Engineer: The target is a PH domain-containing protein from Euteleostomi, or possibly one domain of it: MQDCRVFSHNQLSGNLLRKFKNSNGWQKLWVVFTNFSLFFYKSHQDDYPLASLPLLGYSVTIPSDSENIHKDYVFKLHFKSHVYYFRSESEYSFERWMEVIRSATTSASRNQVPSRKETSPY

The starting nanobody, numbered sequentially like the target, is: QVQLVESGGGLVQAGGSLRLSCAASRSSVIIDTMGWYRQAPGKQRELVADINYDGRTNYADSVKGRFTIARDNAKNTAYLQMNSLKPEDTAVYYCNAILELEGGRELWGQGTQVTVSS

Co-folded model of the target and the binder:
């Protein structure tokens, strides 16, 4: 099974690991990117998301060495006081997630892109 | 919506024990941190103990060795075992939960009174 799938130009799904705050633990989630938002599921077979994250206003970066994250393929989402760390399980998945998220966050900050589409991620 | 349901407070003699419980109303939500704060009359609310989803704990110095926090992630429920209680442990105890994937949303319980008589 691939660790991510590209459904269309603006859609991606796959497993990501989210870092717990104030912890060394990571939670594996099934993540769907669609309509400039991330939707988080327990598994790919679940019908309802556990949470969602609109990406408006976020920036995406690679964590610095000073953040003491000793894992490969980690990206950081940041907006004001909200900081999230995610990692992929492969370089391929990492590059795909970085592509779609950078495009979405750049568009949300300055450039014009099509406005929000329907929120059904399938 | 997610609410915190607290139980387990009451009156106890010094040296006694109490067990507080705090359950989230939905078991399917992601709760990063659960814990207790307490507020005694005339004092600021202070952290007592918290526990992250992966089981990592923090305790206030005043309760180390006497209190133990645990959580059941399947039930989204946290427990605070309070042993060797002292009169200075008397306070209203508030459950707290942090839902990081909901923008760091913080939930608070209604509070439960713990009174330790000498």
């Amino acid at each position: 099974m691939q660790d991510c799938r590209v459904f269309s130009h603006n859609q991606l799904s796959g497993n990501l690991l989210r870092k717990f705050k104030n912890s060394n633990g990571w939670q594996k989630l099934w993540v769907v990117f669609t309509n400039f938002s991330l939707f988080f599921y327990k598994s790919h077979q679940d019908d309802y998301p556990l949470a969602s994250l609109p990406l408006l206003g976020y920036s995406v970066t690679i964590p610095s060495d000073s953040e003491n994250i000793h894992k490969d393929y980690v990206f950081k989402l940041h907006f004001k006081s909200h900081v999230y760390y995610f990692r992929s399980e492969s370089e391929y998945s990492f590059e795909r997630w970085m592509e779609v998220i950078r495009s979405a966050t750049t568009s949300a900050s300055r450039n014009q892109v099509p406005s929000r589409k329907e929120t059904s991620p399938y | 919506q997610v609410q915190l349901v607290e139980s387990g407070g009451g009156l106890v003699q010094a040296g006694g024990s109490l067990r507080l419980s705090c359950a989230a109303s939905r078991s399917s939500v992601i709760i990063d941190t659960m814990g207790w704060y307490r507020q005694a009359p005339g004092k600021q609310r202070e952290l007592v103990a918290d526990i992250n989803y992966d089981g990592r704990t923090n305790y206030a110095d005043s309760v180390k060795g006497r209190f133990t926090i645990a959580r059941d992630n399947a039930k989204n429920t946290a427990y605070l075992q309070m042993n060797s209680l002292k009169p200075e442990d008397t306070a209203v105890y508030y459950c707290n939960a942090i839902l990081e994937l909901e923008g760091g949303r913080e939930l608070w319980g209604q509070g439960t009174q713990v009174t330790v008589s000498s």

Analyst: All structures and binding outcomes here are computed predictions, not measurements.

Engineer: Would G103R help or hurt the interaction with the target?

Analyst: It is predicted to help. The starting design has no reliable placement on the target. With the swap, Arg103 in the binder's CDR3 lies against target His82 and hydrogen-bonds to it through its own backbone. Arginine probably supplies a packing surface that glycine lacks, and may steady the loop. This becomes the best design so far.

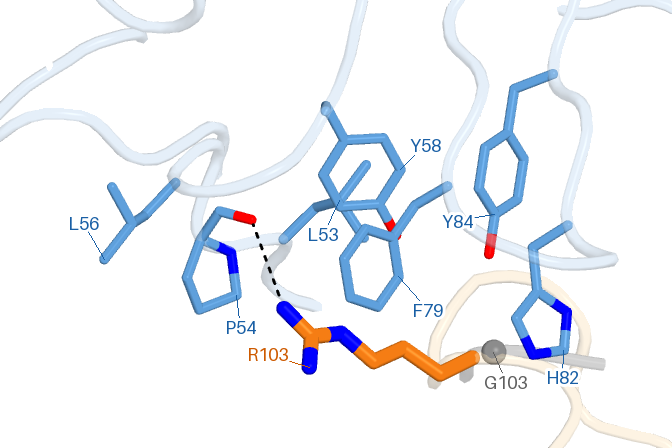
G103R beside target Leu53, Tyr58, His82 and Tyr84, with the old side chain gray, the new one orange and target residues blue. In every panel, a dashed line is a polar contact in that particular model; the text follows the consensus of the predictions, so the two can differ.

Engineer: Would the V29T+R56K candidate bind more weakly than the best design so far, or more strongly?

Analyst: Probably neither; predicted binding is roughly equal. Val29 in CDR1 only grazes target Leu50, and threonine makes no lasting contact. In CDR2, Arg56 hydrogen-bonds to the backbone of target Asn22, whereas lysine just brushes that residue. The bond seems dispensable, and neither swap is kept.

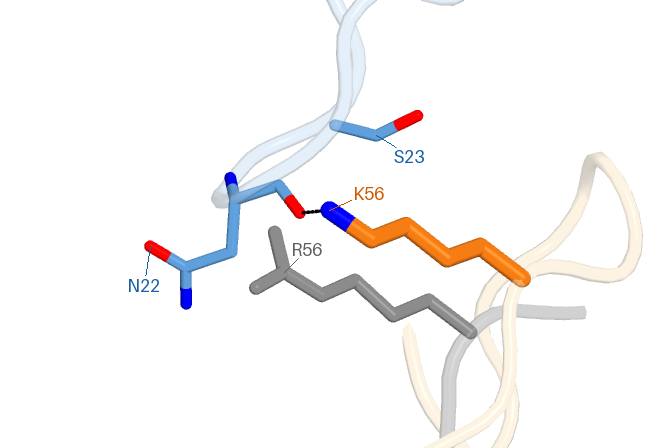
R56K near target Asn22 and Ser23.

Engineer: Explain what D32S+L101I does to binding.

Analyst: It severely impairs predicted binding, leaving no dependable pose. Asp32 in CDR1 forms a salt bridge with target Arg18, which neutral serine cannot preserve. Leu101 in CDR3 rests against target Arg18, Phe40, Ala51 and Tyr84, where isoleucine, branching nearer the backbone, may fit poorly. Either swap could be responsible, and both are dropped.

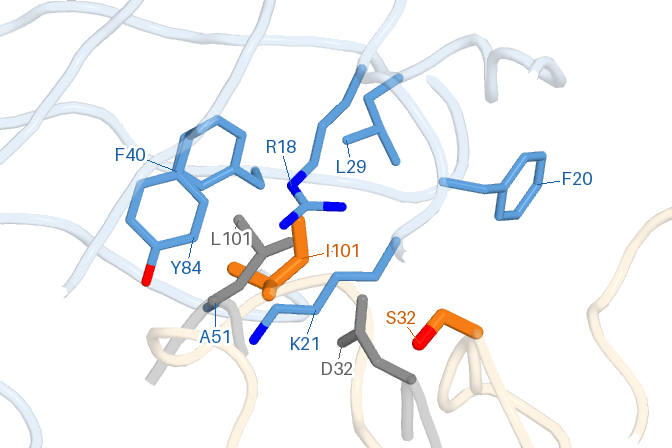
D32S+L101I with target Arg18, Phe40, Ala51 and Tyr84.

Engineer: What would you anticipate from N52H+R56N?

Analyst: Essentially no change in predicted binding. In CDR2, Asn52 lightly touches target Lys21 and Asn22, and histidine sits more fully against Asn22. Meanwhile, asparagine at 56 loses arginine's hydrogen bond to that residue's backbone. The effects may cancel, or both may be small. The design with G103R alone stays.

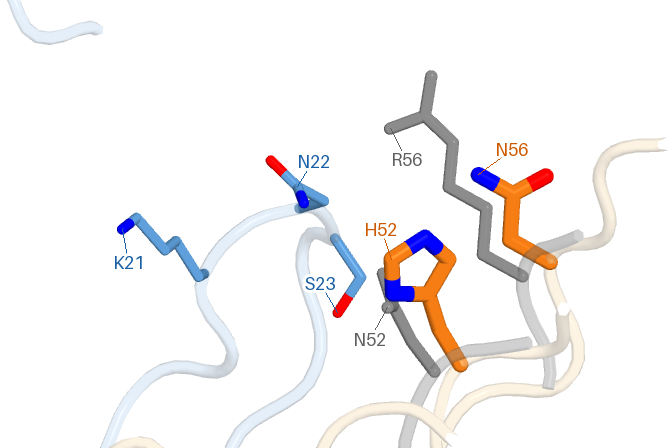
N52H+R56N beside target Lys21, Asn22 and Ser23.

Engineer: Does E102P+G104N impair binding?

Analyst: Yes, heavily, in the prediction, and the binder has no convincing placement. In CDR3, Glu102 only skims target Leu50 and Ala51, and Gly104 skims target His82 and Tyr84, so lost contacts hardly explain it. Proline restricts the backbone and replacing glycine removes freedom, so either might distort the loop. Neither is kept.

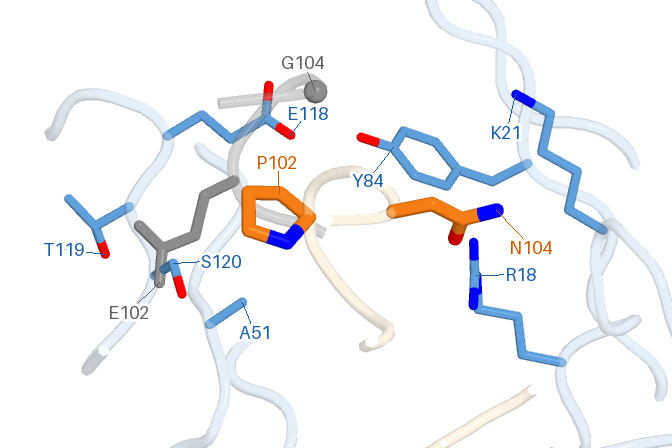
E102P+G104N with target Arg18, Lys21, Ala51 and Tyr84.

Engineer: Would E100M help or hurt?

Analyst: It is predicted to hurt badly, with no reliable pose remaining. Glu100 in CDR3 lies along target Lys21 and forms a salt bridge with it, while its backbone hydrogen-bonds to target Tyr84. Methionine offers similar reach without charge, which suggests that packing alone is insufficient here. Glutamate stays.

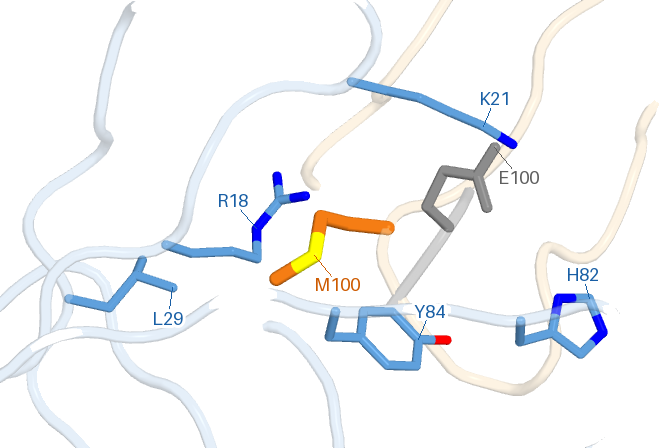
E100M laid onto the earlier design's pose, near target Arg18, Lys21 and Tyr84.

Engineer: Would E100K bind more weakly or more strongly than the best design so far?

Analyst: Much more weakly, most likely, and the model cannot place it with confidence. Lysine replaces the salt-bridging glutamate with a positive charge facing target Lys21. Repulsion may contribute, but neutral methionine also fails, so losing the negative charge is the simpler explanation. The swap is discarded.

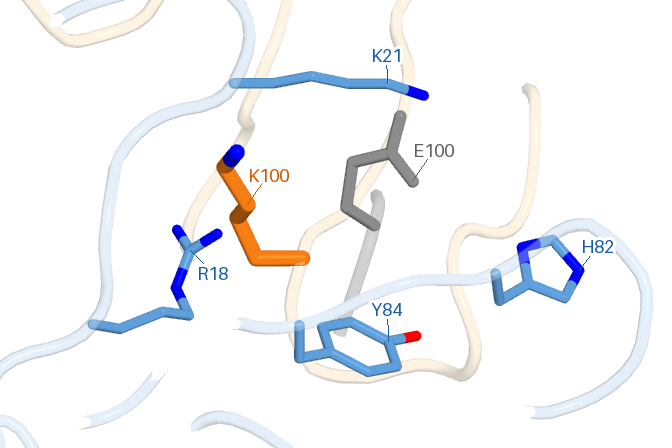
E100K laid onto the earlier design's pose, near target Arg18, Lys21 and Tyr84.

Engineer: What does I30S do to binding?

Analyst: It greatly enhances predicted binding. Ile30 in CDR1 presses against target Gln27, Leu29 and Leu50. Serine retains the Leu50 contact and hydrogen-bonds to Gln27. Binder Leu101 also changes partners, gaining target Leu29 and leaving target Tyr84. The small hydroxyl side chain plausibly suits glutamine's amide while freeing room for Leu101. G103R+I30S is now the best design so far.

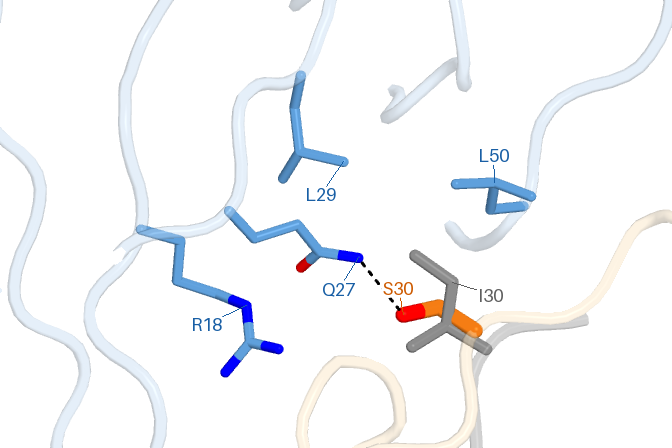
I30S among target Arg18, Gln27, Leu29 and Leu50.

Engineer: What outcome would you expect from S28I+R103G?

Analyst: A steep decline in predicted binding. Ser28 in CDR1 grazes target Pro49 and Leu50, and isoleucine only brushes Leu50. Arg103 by now nestles against target Leu53 and His82, with backbone hydrogen bonds to His82 and Tyr84; glycine leaves just faint contact with those last two.

The pose shifts too. Binder Val29 gains a backbone hydrogen bond to target Gln27 and meets target Leu29 and Leu50, but Ser30 loses Leu50 and Leu101 loses Leu29. Removing arginine is the likelier cause, given its earlier benefit, though S28I may contribute. Both swaps are dropped.

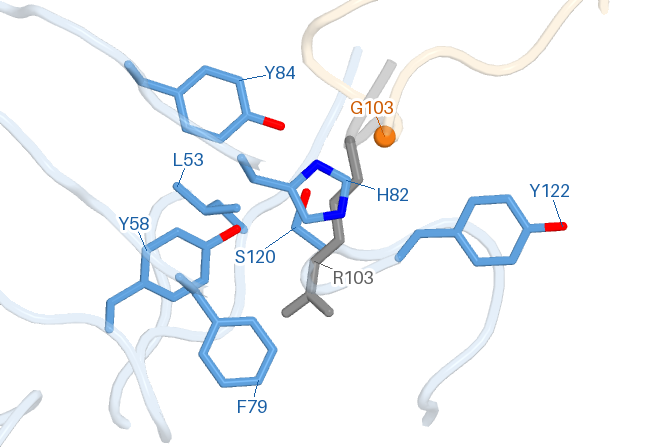
R103G near target Leu53, Tyr58, His82 and Tyr84.

Engineer: Does Y53Q impair binding?

Analyst: Yes, predicted binding falls sharply and no trustworthy pose remains. Tyr53 in CDR2 sets its ring against Phe20 in a target loop. Flexible, polar glutamine is probably a poor partner for that nonpolar surface. Tyrosine stays.

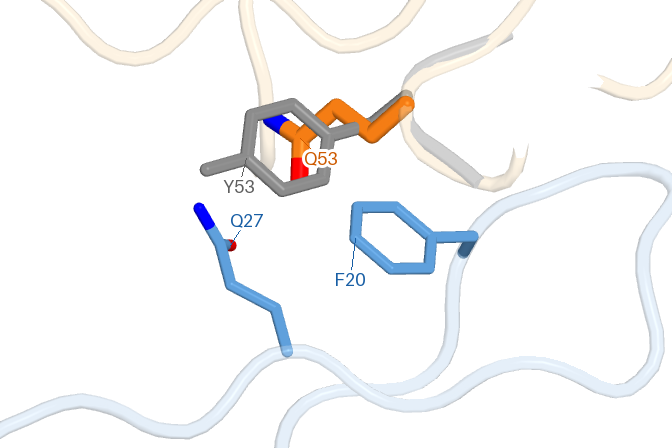
Y53Q laid onto the earlier design's pose, near target Phe20 and Gln27.

Engineer: Would L101F+R103M help or hurt?

Analyst: It is expected to hurt greatly, with no settled placement. Leu101 sits against Arg18, Leu29 and Phe40 on the target's strands, where a rigid phenyl ring may not fit. Methionine at 103 could in principle pack against target Leu53 and His82, but it lacks arginine's charged, hydrogen-bonding tip. This candidate cannot separate the effects, and neither swap is kept.

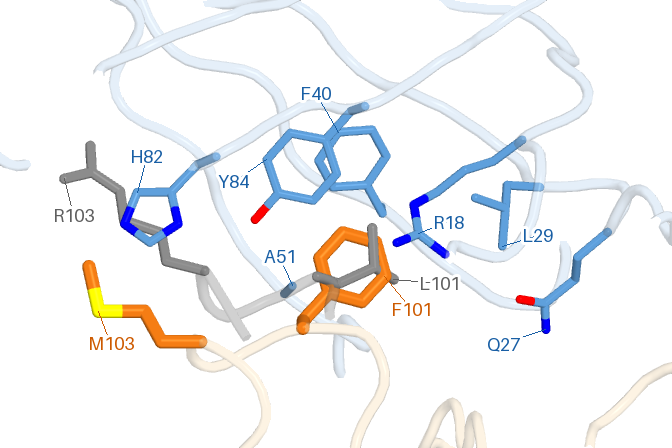
L101F+R103M with target Arg18, Leu29, Phe40, His82 and Tyr84.

Engineer: Would S30V+L101I bind more weakly or more strongly than the best design so far?

Analyst: Far more weakly, by prediction, and without a dependable pose. Valine lacks the hydroxyl that Ser30 offers target Gln27, and restores a branched, nonpolar side chain beside target Leu50. Isoleucine reshapes the contact with target Arg18, Leu29 and Phe40. Both candidates containing L101I fare badly, but each includes another suspect swap. This pair is dropped.

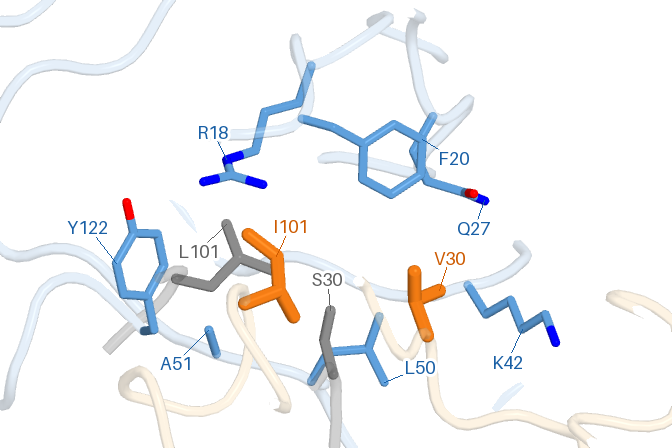
S30V+L101I with target Arg18, Gln27, Leu50 and Ala51.

Engineer: Explain what L101F does by itself.

Analyst: It strongly impairs predicted binding, and the binder cannot be reliably placed. Phenylalanine is hydrophobic like leucine, but probably too broad or rigid for the space by target Arg18, Leu29 and Phe40. It alone could account for the L101F+R103M result, leaving the effect of R103M unknown. Leucine stays.

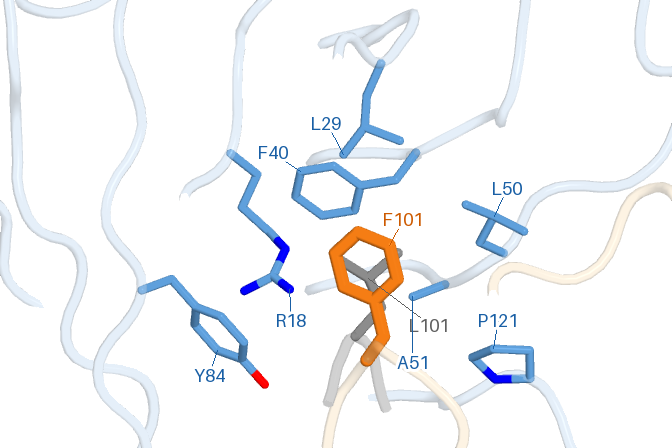
L101F among target Arg18, Leu29, Phe40 and Tyr84.

Engineer: What would you anticipate from D32W+E100D?

Analyst: A large predicted decline, with no credible pose. Tryptophan replaces Asp32's salt bridge to target Arg18 with a bulky, neutral ring system. Aspartate at 100 keeps the charge but may be too short to reach target Lys21. Either could explain the result, so both original acidic residues stay.

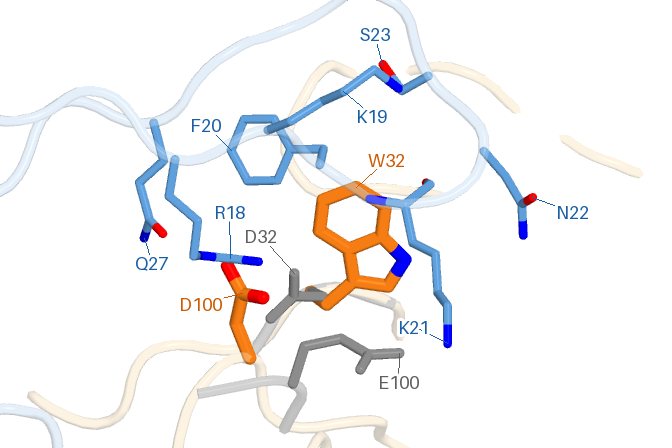
D32W+E100D laid onto the earlier design's pose, near target Arg18, Phe20 and Lys21.

Engineer: Does L101M impair binding?

Analyst: Yes, severely, according to the model, which finds no secure placement. Methionine is close to leucine in size, so excess bulk cannot be the whole story at this position. Together with L101F, this suggests that target Arg18, Leu29 and Phe40 favor leucine's particular forked shape. The swap is discarded.

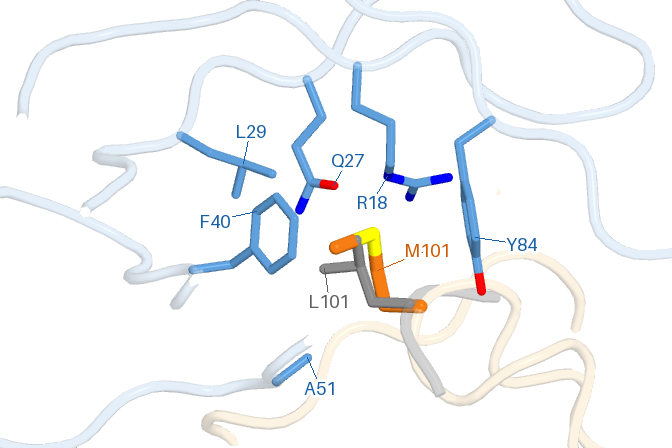
L101M among target Arg18, Leu29, Phe40 and Ala51.

Engineer: Would S28N+Y53P help or hurt?

Analyst: It is predicted to help. Where Ser28 only grazes target Pro49 and Leu50, the longer asparagine hydrogen-bonds to the backbone of target Tyr48 and Pro49. Pro53 maintains tyrosine's contact with target Phe20. Considering glutamine's result, that position may need a nonpolar ring, though not necessarily an aromatic one. The new hydrogen bonds are a plausible source of the gain, but neither swap is isolated. Both are kept.

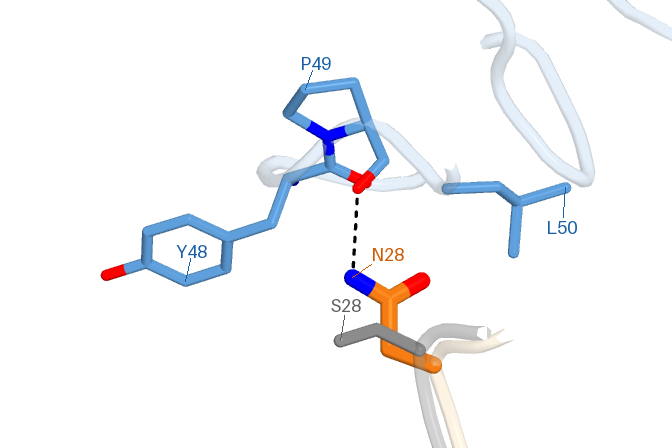
S28N beside target Tyr48, Pro49 and Leu50.

Engineer: Which design is best overall?

Analyst: The one carrying S28N+I30S+Y53P+G103R, which has a confidently modelled interface and far better predicted binding than the start.

Its sequence is: QVQLVESGGGLVQAGGSLRLSCAASRSNVSIDTMGWYRQAPGKQRELVADINPDGRTNYADSVKGRFTIARDNAKNTAYLQMNSLKPEDTAVYYCNAILELERGRELWGQGTQVTVSS

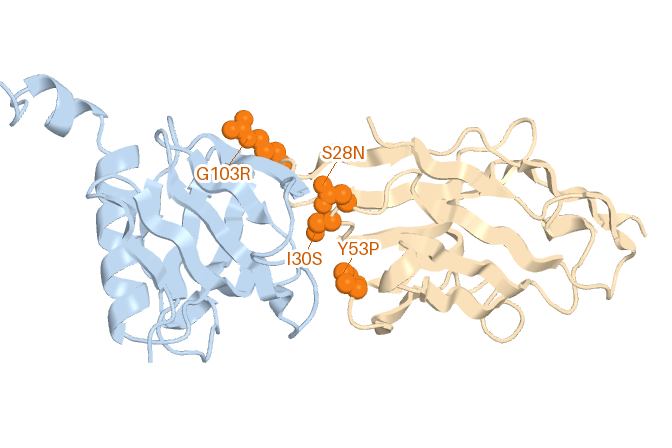
The whole final complex, with the target pale blue, the binder pale orange and side chains that differ from the start as orange spheres.

Engineer: What does this target want from a binder?

Analyst: In CDR3, the predictions favor glutamate at 100 to pair with target Lys21, and leucine at 101 to fit against target Arg18, Leu29 and Phe40. They also favor arginine at 103, which in the final model lies against target Leu53 and His82 and hydrogen-bonds to target Tyr58. The loop's backbone adds hydrogen bonds to target His82 and Tyr84.

In CDR1, they favor a small, polar serine at 30 for target Gln27. Asparagine at 28 reaches the target's backbone and aspartate at 32 pairs with target Arg18, although the evidence for both comes from paired swaps. In CDR2, they favor a nonpolar ring at 53, proline or tyrosine, against target Phe20. Binder Asn52 and Asp54 hydrogen-bond to target Asn22's backbone and to Ser23, respectively, while binder positions 29, 52 and 56 appear tolerant of the swaps tried.

The predictions argue against removing the negative charge at 100, putting phenylalanine or methionine at 101, or using isoleucine at 30, glutamine at 53 or glycine at 103. More tentatively, they discourage replacing Asp32 or restricting the CDR3 backbone at 102 and 104.